# Antibody variants against a bacterial SHSP domain-containing protein

A glutamate on a strand of the target, a bacterial SHSP domain-containing protein, faces a cluster of arginines from both chains of the starting antibody Fv. All structures and binding outcomes here are computed predictions, not measurements.

Target: MEEQVRRGFDALLEAHKTSASFRPAADLYETTQGLVLRLELAGMAPGDVSLTLTGRELVVRGRRRPPPPEGIRRFVHLEMAFGMFERSFSLPIPIDPQGVEACYLDGILEVHLPRKTPQTRTIPVNASPAGE

Starting design: VH: EVQLVQSGAEVKKPGSSVKVSCKASGGTSRYVLFSWVRQAPGQGLEWMGGITSRNGATNYAQKFQGRVTITADESTSTAYMELSSLRSEDTAVYYCARRDLLKDSGPSWGQGTLVTVSS VL: NFMLTQPHSVSESPGKTVTISCTRSSGSVENAAVYWYQQRPGSAPTTVIYRSDKRPSGVPDRFSGSIDSSSNSASLTISGLKTEDEADYYCQSREVITSIRVFGGGTKLTVL

The predicted pose of the binder on its target:
């Protein structure tokens, strides 16, 4: 009896995943320090999310888990999306990957992407004045 | 050149709690990370946890989850670390560190606070 | 979680160069900052390298940091060793999303 009920829940949850894909809302904006990405990830643990920065592409992946099945008698209403997600962002400025900071609070993941400091190089000029 | 000044040394009995303060001066940013690090006698540095002052988000090392509470008071630029259910192996120097998350800079360190847990 | 492995001790003569390694067990060193701290006996730690290769103001340029993605490691290099460089050196890194931070076990540098 309990095993059949649990199998029924698993099938329902799988059908819901197929019909309601998880695609978290996101904002990406520029500040004087660089870029800020904000993602709506309510109900997720930070350990369920990963970031990959490759050149000018930021990829955020994760999984939002459904409620654990133990103790569930029936679903009265089922609308929340869950499952795997992937979001990709083209970054308009170069980022220093060593300075990236993230903070998760109240269901919002906020990622700070510091602007890469340009390297200074000397470019020879024809005239100069080199004697100095 | 933010300076961090911690509260003074404490002697505690097993089973009690300690609350260490860390006051920052010279910094004006509202987006900082305070971290708490301890060092038992003759041992290395051990990260305990931290707090982001802007929104109050906290993160704790698993070892201290449930025993440590880190808070911050923005109006006084002060962070606090409270460690409960003290044991003799909690005898250590407790350091705070502060980093401005909006600046390209490394953390500053407090002077340390010796907490001795003995009967 | 990950671990950072440092040699327990290193020694070298004044004027020479030493390199202290810090190997990360999982997760890429390339996408996580490595910090280096110096601690002299009886003193609080001080930051000598942040964001893997940057020096705070007041740290001599004979201190440098680097990362090597192929070995998933970071290195602290101290050239022109002075007796005042004798200290314990700790590396630290993090998981960016979880904000969990880990210290290496520390390396005692002896200047002989």
């Amino acid at each position: 009896m309990e095993e059949q009920v649990r199998r029924g829940f698993d099938a329902l949850l799988e059908a819901h995943k197929t019909s309601a894909s998880f695609r978290p809302a996101a904002d990406l904006y520029e500040t004087t320090q660089g870029l800020v990405l904000r993602l709506e990830l309510a109900g997720m643990a930070p350990g369920d999310v990963s970031l990959t920065l490759t050149g000018r592409e930021l990829v955020v992946r994760g999984r939002r888990r459904p409620p654990p099945p133990e103790g569930i008698r029936r679903f009265v209403h089922l609308e929340m999306a869950f499952g795997m997600f992937e979001r990709s962002f083209s970054l308009p400025i170069p980022i220093d990957p060593q300075g990236v900071e993230a903070c998760y609070l109240d269901g919002i993941l906020e990622v700070h992407l510091p602007r890469k400091t340009p390297q200074t190089r000397t470019i020879p000029v024809n005239a100069s004045p080199a004697g100095e | 050149e933010v300076q961090l000044v911690q509260s003074g040394a404490e002697v505690k009995k097993p089973g009690s709690s300690v609350k260490v303060s860390c006051k920052a001066s010279g910094g004006t940013s509202r987006y900082v990370l305070f971290s708490w690090v301890r060092q038992a006698p003759g041992q290395g540095l051990e990260w305990m946890g931290g707090i982001t002052s802007r929104n109050g988000a906290t993160n704790y090392a698993q070892k201290f989850q449930g025993r440590v509470t880190i808070t911050a008071d923005e109006s006084t630029s002060t962070a606090y670390m409270e460690l409960s259910s003290l044991r003799s192996e909690d005898t250590a120097v407790y350091y705070c560190a502060r980093r401005d998350l909006l600046k390209d800079s490394g953390p500053s360190w407090g002077q340390g606070t010796l907490v001795t847990v003995s009967s | 979680n990950f671990m950072l492995t440092q040699p327990h001790s290193v020694s070298e003569s004044p004027g020479k160069t030493v390199t202290i390694s810090c190997t990360r067990s999982s997760g890429s060193v390339e996408n996580a900052a490595v910090y280096w701290y110096q601690q002299r006996p009886g003193s609080a730690p001080t930051t000598v390298i942040y964001r893997s290769d940057k020096r705070p103001s007041g740290v001599p340029d004979r201190f440098s940091g680097s990362i090597d993605s192929s070995s998933n490691s970071a290195s602290l290099t101290i050239s022109g060793l002075k007796t005042e460089d004798e200290a314990d050196y700790y590396c630290q890194s993090r998981e960016v999303i979880t904000s969990i931070r880990v210290f290496g076990g520390g390396t005692k540098l002896t200047v002989l």

Binder residues carry H: for the heavy chain or L: for the light chain, and target residues have no prefix. Numbering is sequential along each chain.

## The CDR3 loops around Glu101

Note: H:R99L is expected to strengthen the complex. In CDR-H3, H:Arg99 forms a salt bridge with Glu101, which the leucine only grazes. H:Tyr31, H:Thr52 and H:Leu101 gain packing against Val36, Cys103 and His112 respectively, while hydrogen bonds to His112 and Ala102 disappear. With light-chain arginines already pairing with Glu101, this charge may be surplus. The substitution is kept.

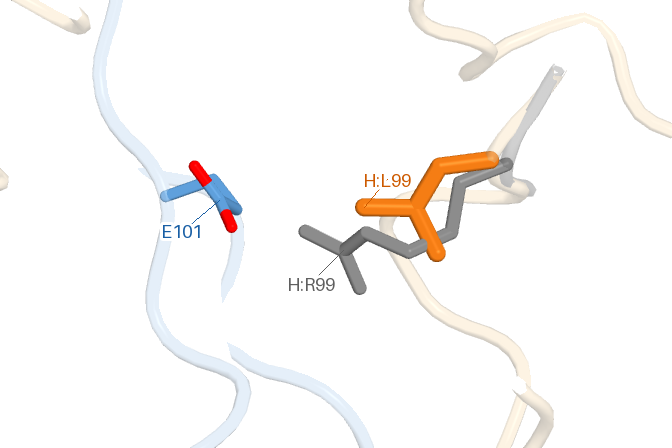
H:R99L near Glu101, with the old binder laid onto the new pose, the old side chain gray, the new one orange and the target blue. In every panel, a dashed line is a polar contact in that particular model; the text counts only contacts that most of the models share.

So, L:R94Y versus the best design so far: the variant is predicted to bind tighter. In CDR-L3, tyrosine preserves the arginine's hydrogen bond to the Val100 backbone and replaces its Glu101 salt bridge with packing. L:Val96 gains a backbone-to-backbone hydrogen bond with Ala102. Thinning the positive cluster again may help the loop settle against the strand. L:Tyr94 carries forward.

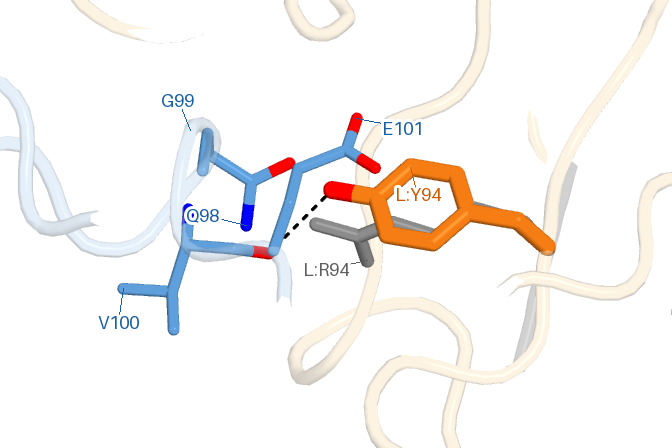
L:R94Y beside Gln98, Gly99, Val100 and Glu101.

The predicted effect of L:S99M on binding is strongly detrimental. L:Ser99 in CDR-L3 only brushes Glu101 and Ala102. Methionine reaches Cys103, but H:Tyr31 and H:Leu102 both lose Thr31. The longer side chain may shift the binder at a cost that its new packing cannot repay. Serine stays.

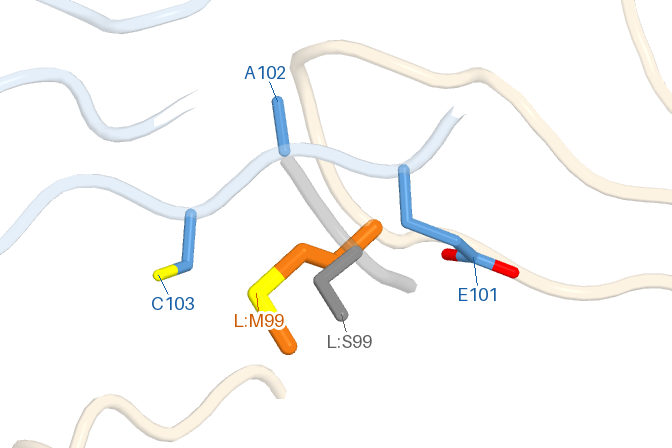
L:S99M with Glu101, Ala102 and Cys103.

## The surrounding loops and the His112 face

Carrying L:D53T, the binder is expected to perform much like the best design so far. Neither aspartate nor threonine makes a lasting target contact from this CDR-L2 position, which plausibly explains why removing the charge matters little. The substitution is not kept.

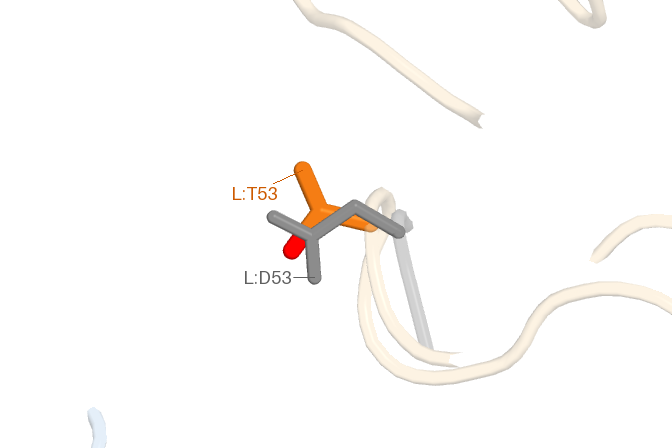
L:D53T, with no target residue close enough to draw.

Note: H:L102H + L:V96N + L:I97L is expected to weaken the complex greatly. In CDR-H3, histidine retains the leucine's contacts with Gln33 and His112 but loses Thr31. In CDR-L3, asparagine gives up the valine's packing against Val100 and Glu101 and its backbone bond to Ala102, while L:Leu97 trades Pro46 for Leu109. Putting polar groups at hydrophobic packing positions is a plausible cause, though this variant cannot assign blame. None is kept.

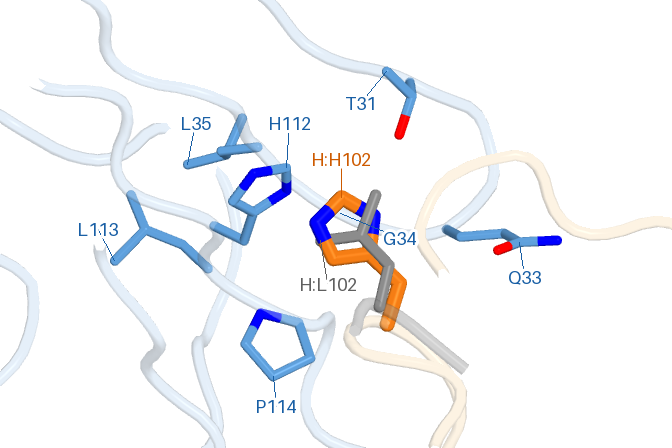
H:L102H among Thr31, Gln33, His112 and Leu113.

So, H:R54H against the best design so far: modelled binding is tighter. H:Arg54 in CDR-H2 has no stable partner on the target, whereas histidine forms a hydrogen bond with Glu110. H:Leu102 also gains contact with Leu113. The compact imidazole ring seems to place a donor where the long, flexible arginine does not. H:His54 is adopted.

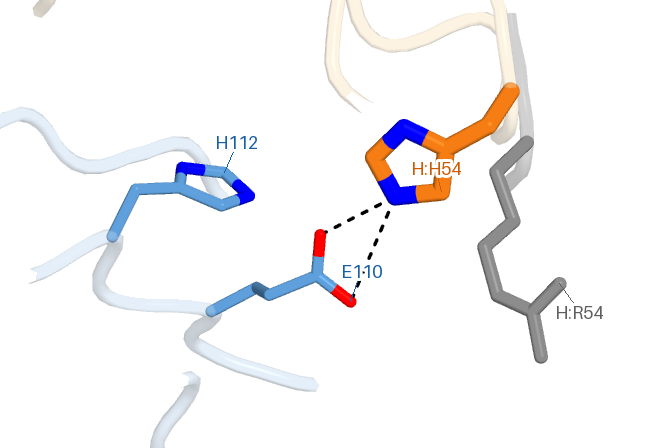
H:R54H beside Glu110 and His112.

The computed effect of H:N55L + H:L99W + H:D104T on binding is detrimental. In CDR-H2, leucine rests against Glu110, which asparagine only skims. In CDR-H3, tryptophan loses even the light contact of H:Leu99 with Glu101, and threonine forfeits the aspartate's hydrogen bond and packing with Thr117. Those losses may outweigh new hydrogen bonds from L:Ser99, but the individual effects are unresolved. The variant is set aside.

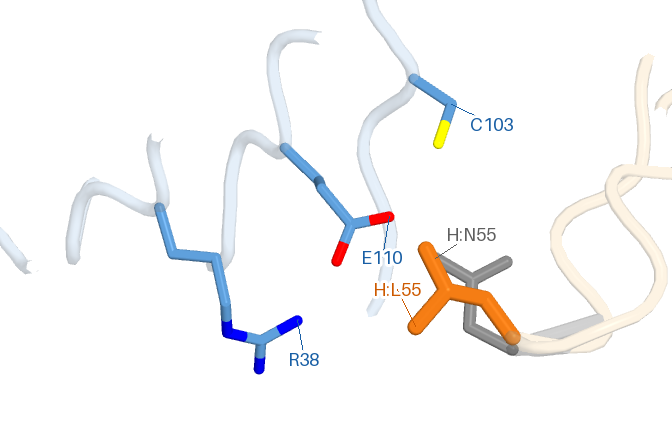
H:N55L with Arg38, Cys103 and Glu110.

Carrying H:Y31V, the binder is predicted to be weaker than the best design so far. H:Tyr31 in CDR-H1 hydrogen-bonds to Tyr29 and lies against Val36 and His112. Valine keeps only His112, and CDR-H3 loses contacts with Leu113 and Gln33. Spanning these strands appears to take the reach of the ring and its hydroxyl, so tyrosine stays.

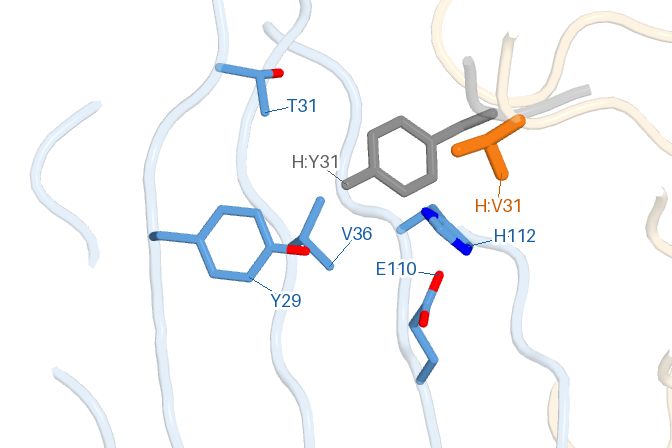
H:Y31V among Tyr29, Thr31, Val36 and His112.

Note: H:H54Y is expected to weaken the complex severely. The histidine's hydrogen bond to Glu110 gives way to a glancing contact. Tyrosine can also donate a hydrogen bond, but its hydroxyl sits much farther from the backbone. Together with the arginine result, this suggests that donor placement matters more than charge or aromatic character. H:His54 remains.

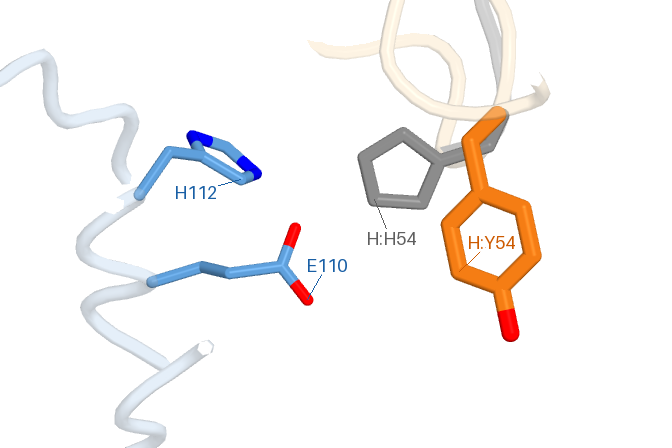
H:H54Y beside Glu110 and His112.

## Packing and charge in the CDR3 loops

So, L:I97L versus the best design so far: predicted binding is about the same. The isoleucine in CDR-L3 sits against Pro46 and Leu51, while leucine touches Val49, Ser50, Leu51 and Leu109. This largely hydrophobic patch seems to accept either shape, which points toward the other substitutions in the earlier combination containing L:I97L. Isoleucine is retained.

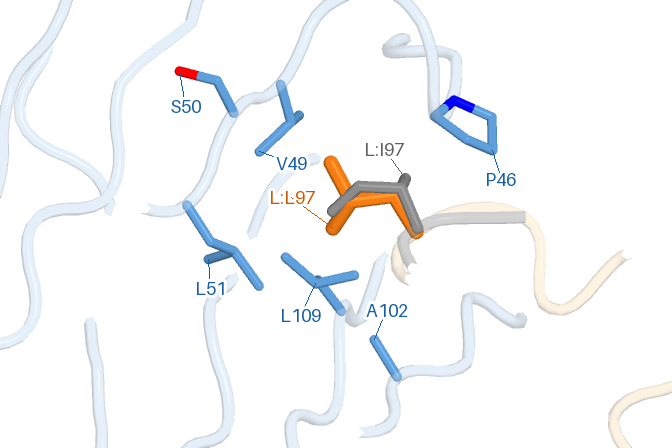
L:I97L among Pro46, Val49, Ser50, Leu51 and Leu109.

The modelled effect of H:L102I on binding is unfavorable. Isoleucine keeps the leucine's contacts with Gln33 and His112 but misses Leu113, and H:Tyr31 loses Val36. Branching closer to the backbone may fit this CDR-H3 position poorly, even though hydrophobicity hardly changes. Leucine stays.

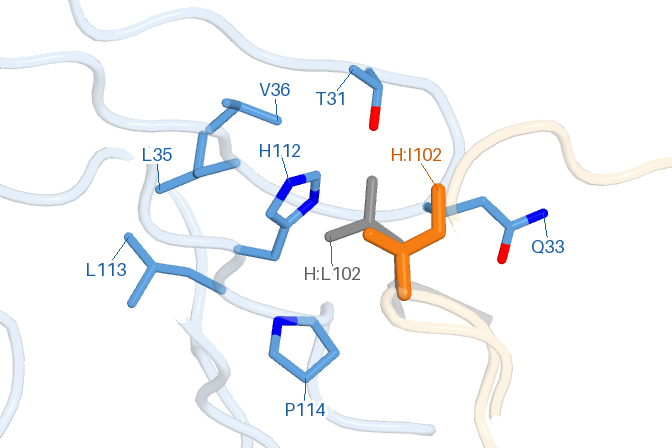
H:L102I with Gln33, Val36, His112 and Leu113.

Carrying L:R101E, the binder is expected to be far weaker than the best design so far. L:Arg101 in CDR-L3 forms a salt bridge with the target's Glu101. The variant cannot be placed reliably on the target, so its contacts are unknown, but repulsion between carboxylates is a reasonable inference. Arginine is kept.

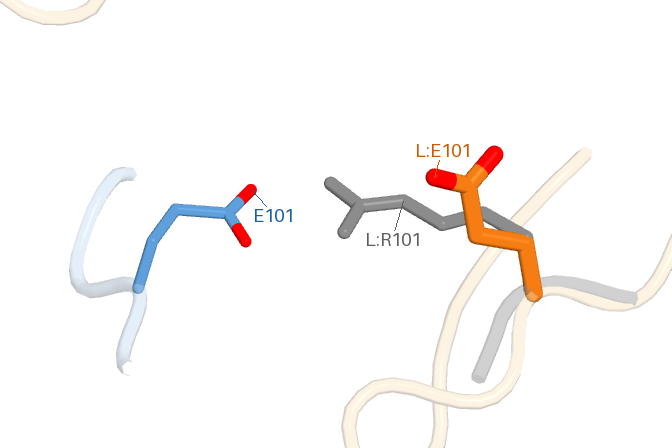
L:R101E near the target's Glu101, with the variant laid onto the earlier design's pose.

Note: L:V96L is expected to leave the strength of the complex essentially unchanged. Leucine preserves the valine's packing with Val100 and Glu101 and reaches Leu51, but loses the backbone bond to Ala102. Gain and loss may cancel. A hydrogen bond from L:Tyr94 to the Gln98 backbone also disappears, as in several weaker variants, so that loss alone is unlikely to explain them. The substitution is not adopted.

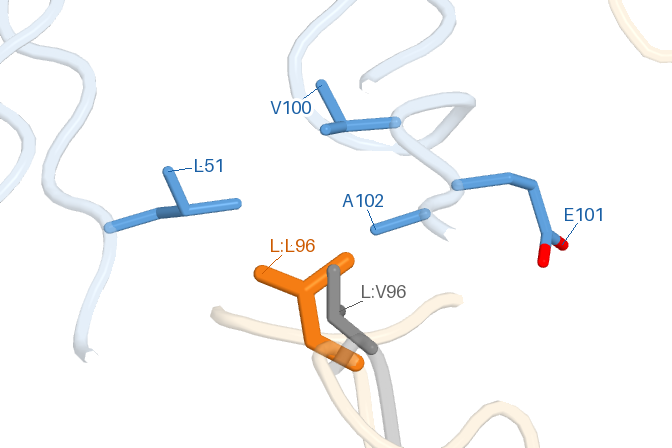
L:V96L with Leu51, Val100, Glu101 and Ala102.

## The stretch from Asp96 to Cys103

So, L:K54H compared with the best design so far: predicted binding is weaker. L:Lys54 in CDR-L2 forms a salt bridge with Asp96. Histidine, shorter and mostly neutral, only skirts Asp96, Thr117 and Gln119, and the backbone bond between L:Val96 and Ala102 is lost too. This loop aspartate appears to favor a long, positive partner. Lysine remains.

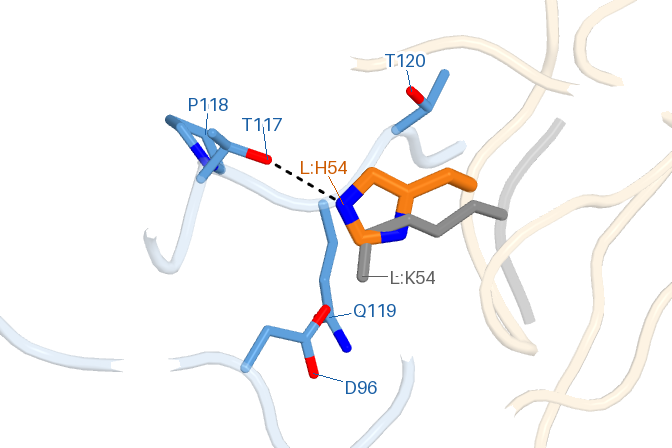
L:K54H near Asp96, Thr117 and Gln119.

The predicted effect of H:T52I + L:Y94L + L:V96I on binding is favorable. In CDR-H2, isoleucine keeps the threonine's contact with Cys103 using a wholly nonpolar side chain. L:Leu94 still lies against Glu101 but gives up the tyrosine's hydrogen bonds to the Gln98 and Val100 backbone. L:Ile96 trades Val100 for Leu51 and, unlike leucine there, preserves the Ala102 backbone bond.

Elsewhere, L:Ser99 gains a hydrogen bond to Glu101 and H:Tyr31 meets Thr31, although H:Asp104 comes close to the like-charged Asp96. Better hydrophobic fit may explain the net gain, but no single substitution can be credited. All three carry forward.

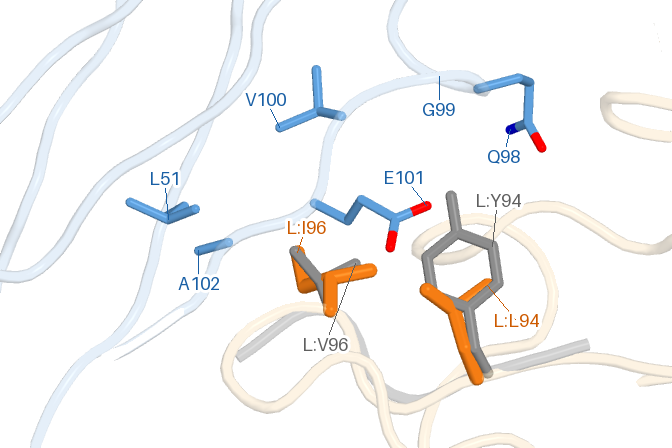
L:V96I + L:Y94L among Leu51, Gln98, Val100, Glu101 and Ala102.

Carrying L:R101Y, the binder is modelled as weaker than the best design so far. The salt bridge to the target's Glu101 becomes a hydrogen bond, and H:Tyr31 loses Thr31. A neutral donor seems to replace the positive charge only in part, consistent with the larger penalty for glutamate here. L:Arg101 stays.

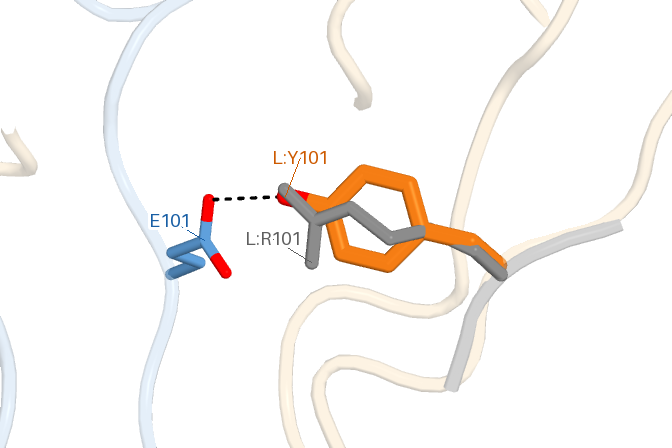
L:R101Y beside the target's Glu101.

## What the target wants from a binder

The best design overall carries H:T52I + H:R54H + H:R99L + L:R94L + L:V96I relative to the start. It is predicted to bind far better, and its interface is modelled with confidence.

Final design: VH: EVQLVQSGAEVKKPGSSVKVSCKASGGTSRYVLFSWVRQAPGQGLEWMGGIISHNGATNYAQKFQGRVTITADESTSTAYMELSSLRSEDTAVYYCARLDLLKDSGPSWGQGTLVTVSS VL: NFMLTQPHSVSESPGKTVTISCTRSSGSVENAAVYWYQQRPGSAPTTVIYRSDKRPSGVPDRFSGSIDSSSNSASLTISGLKTEDEADYYCQSLEIITSIRVFGGGTKLTVL

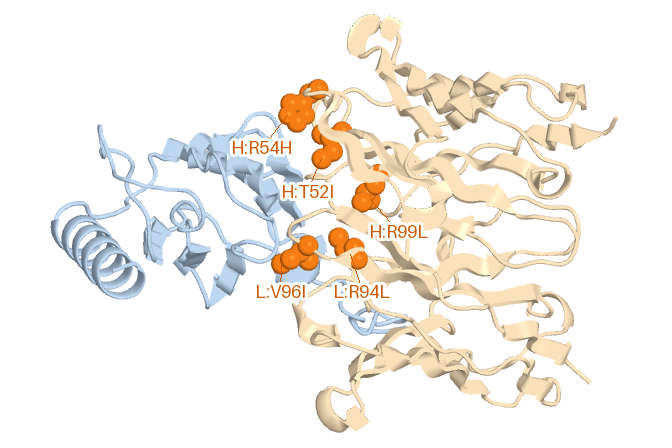
The whole final complex, with the target pale blue, the binder pale orange and side chains that differ from the start as orange spheres.

The predictions favor selective placement of positive charge: L:Arg101 against Glu101, and L:Lys54 alongside L:Arg51 against Asp96. Around Glu101, they prefer uncharged neighbors to more arginines, with leucine at H:99 and tyrosine or leucine at L:94. On the neighboring strands, they favor well-placed polar rings, with H:His54 bonding to Glu110 and H:Tyr31 reaching Tyr29 while covering Val36 and His112.

Aliphatic side chains complete the favored interface: H:Leu102 against His112 and Leu113, isoleucine or leucine at L:97 against Leu51, and, supported only in combination, H:Ile52 on Cys103 and L:Ile96 beside Ala102. The predictions argue against removing the positive charge at L:101 or L:54, replacing the small L:Ser99 with methionine, shortening H:Tyr31, or assuming that similar side chains are interchangeable at H:54 and H:102.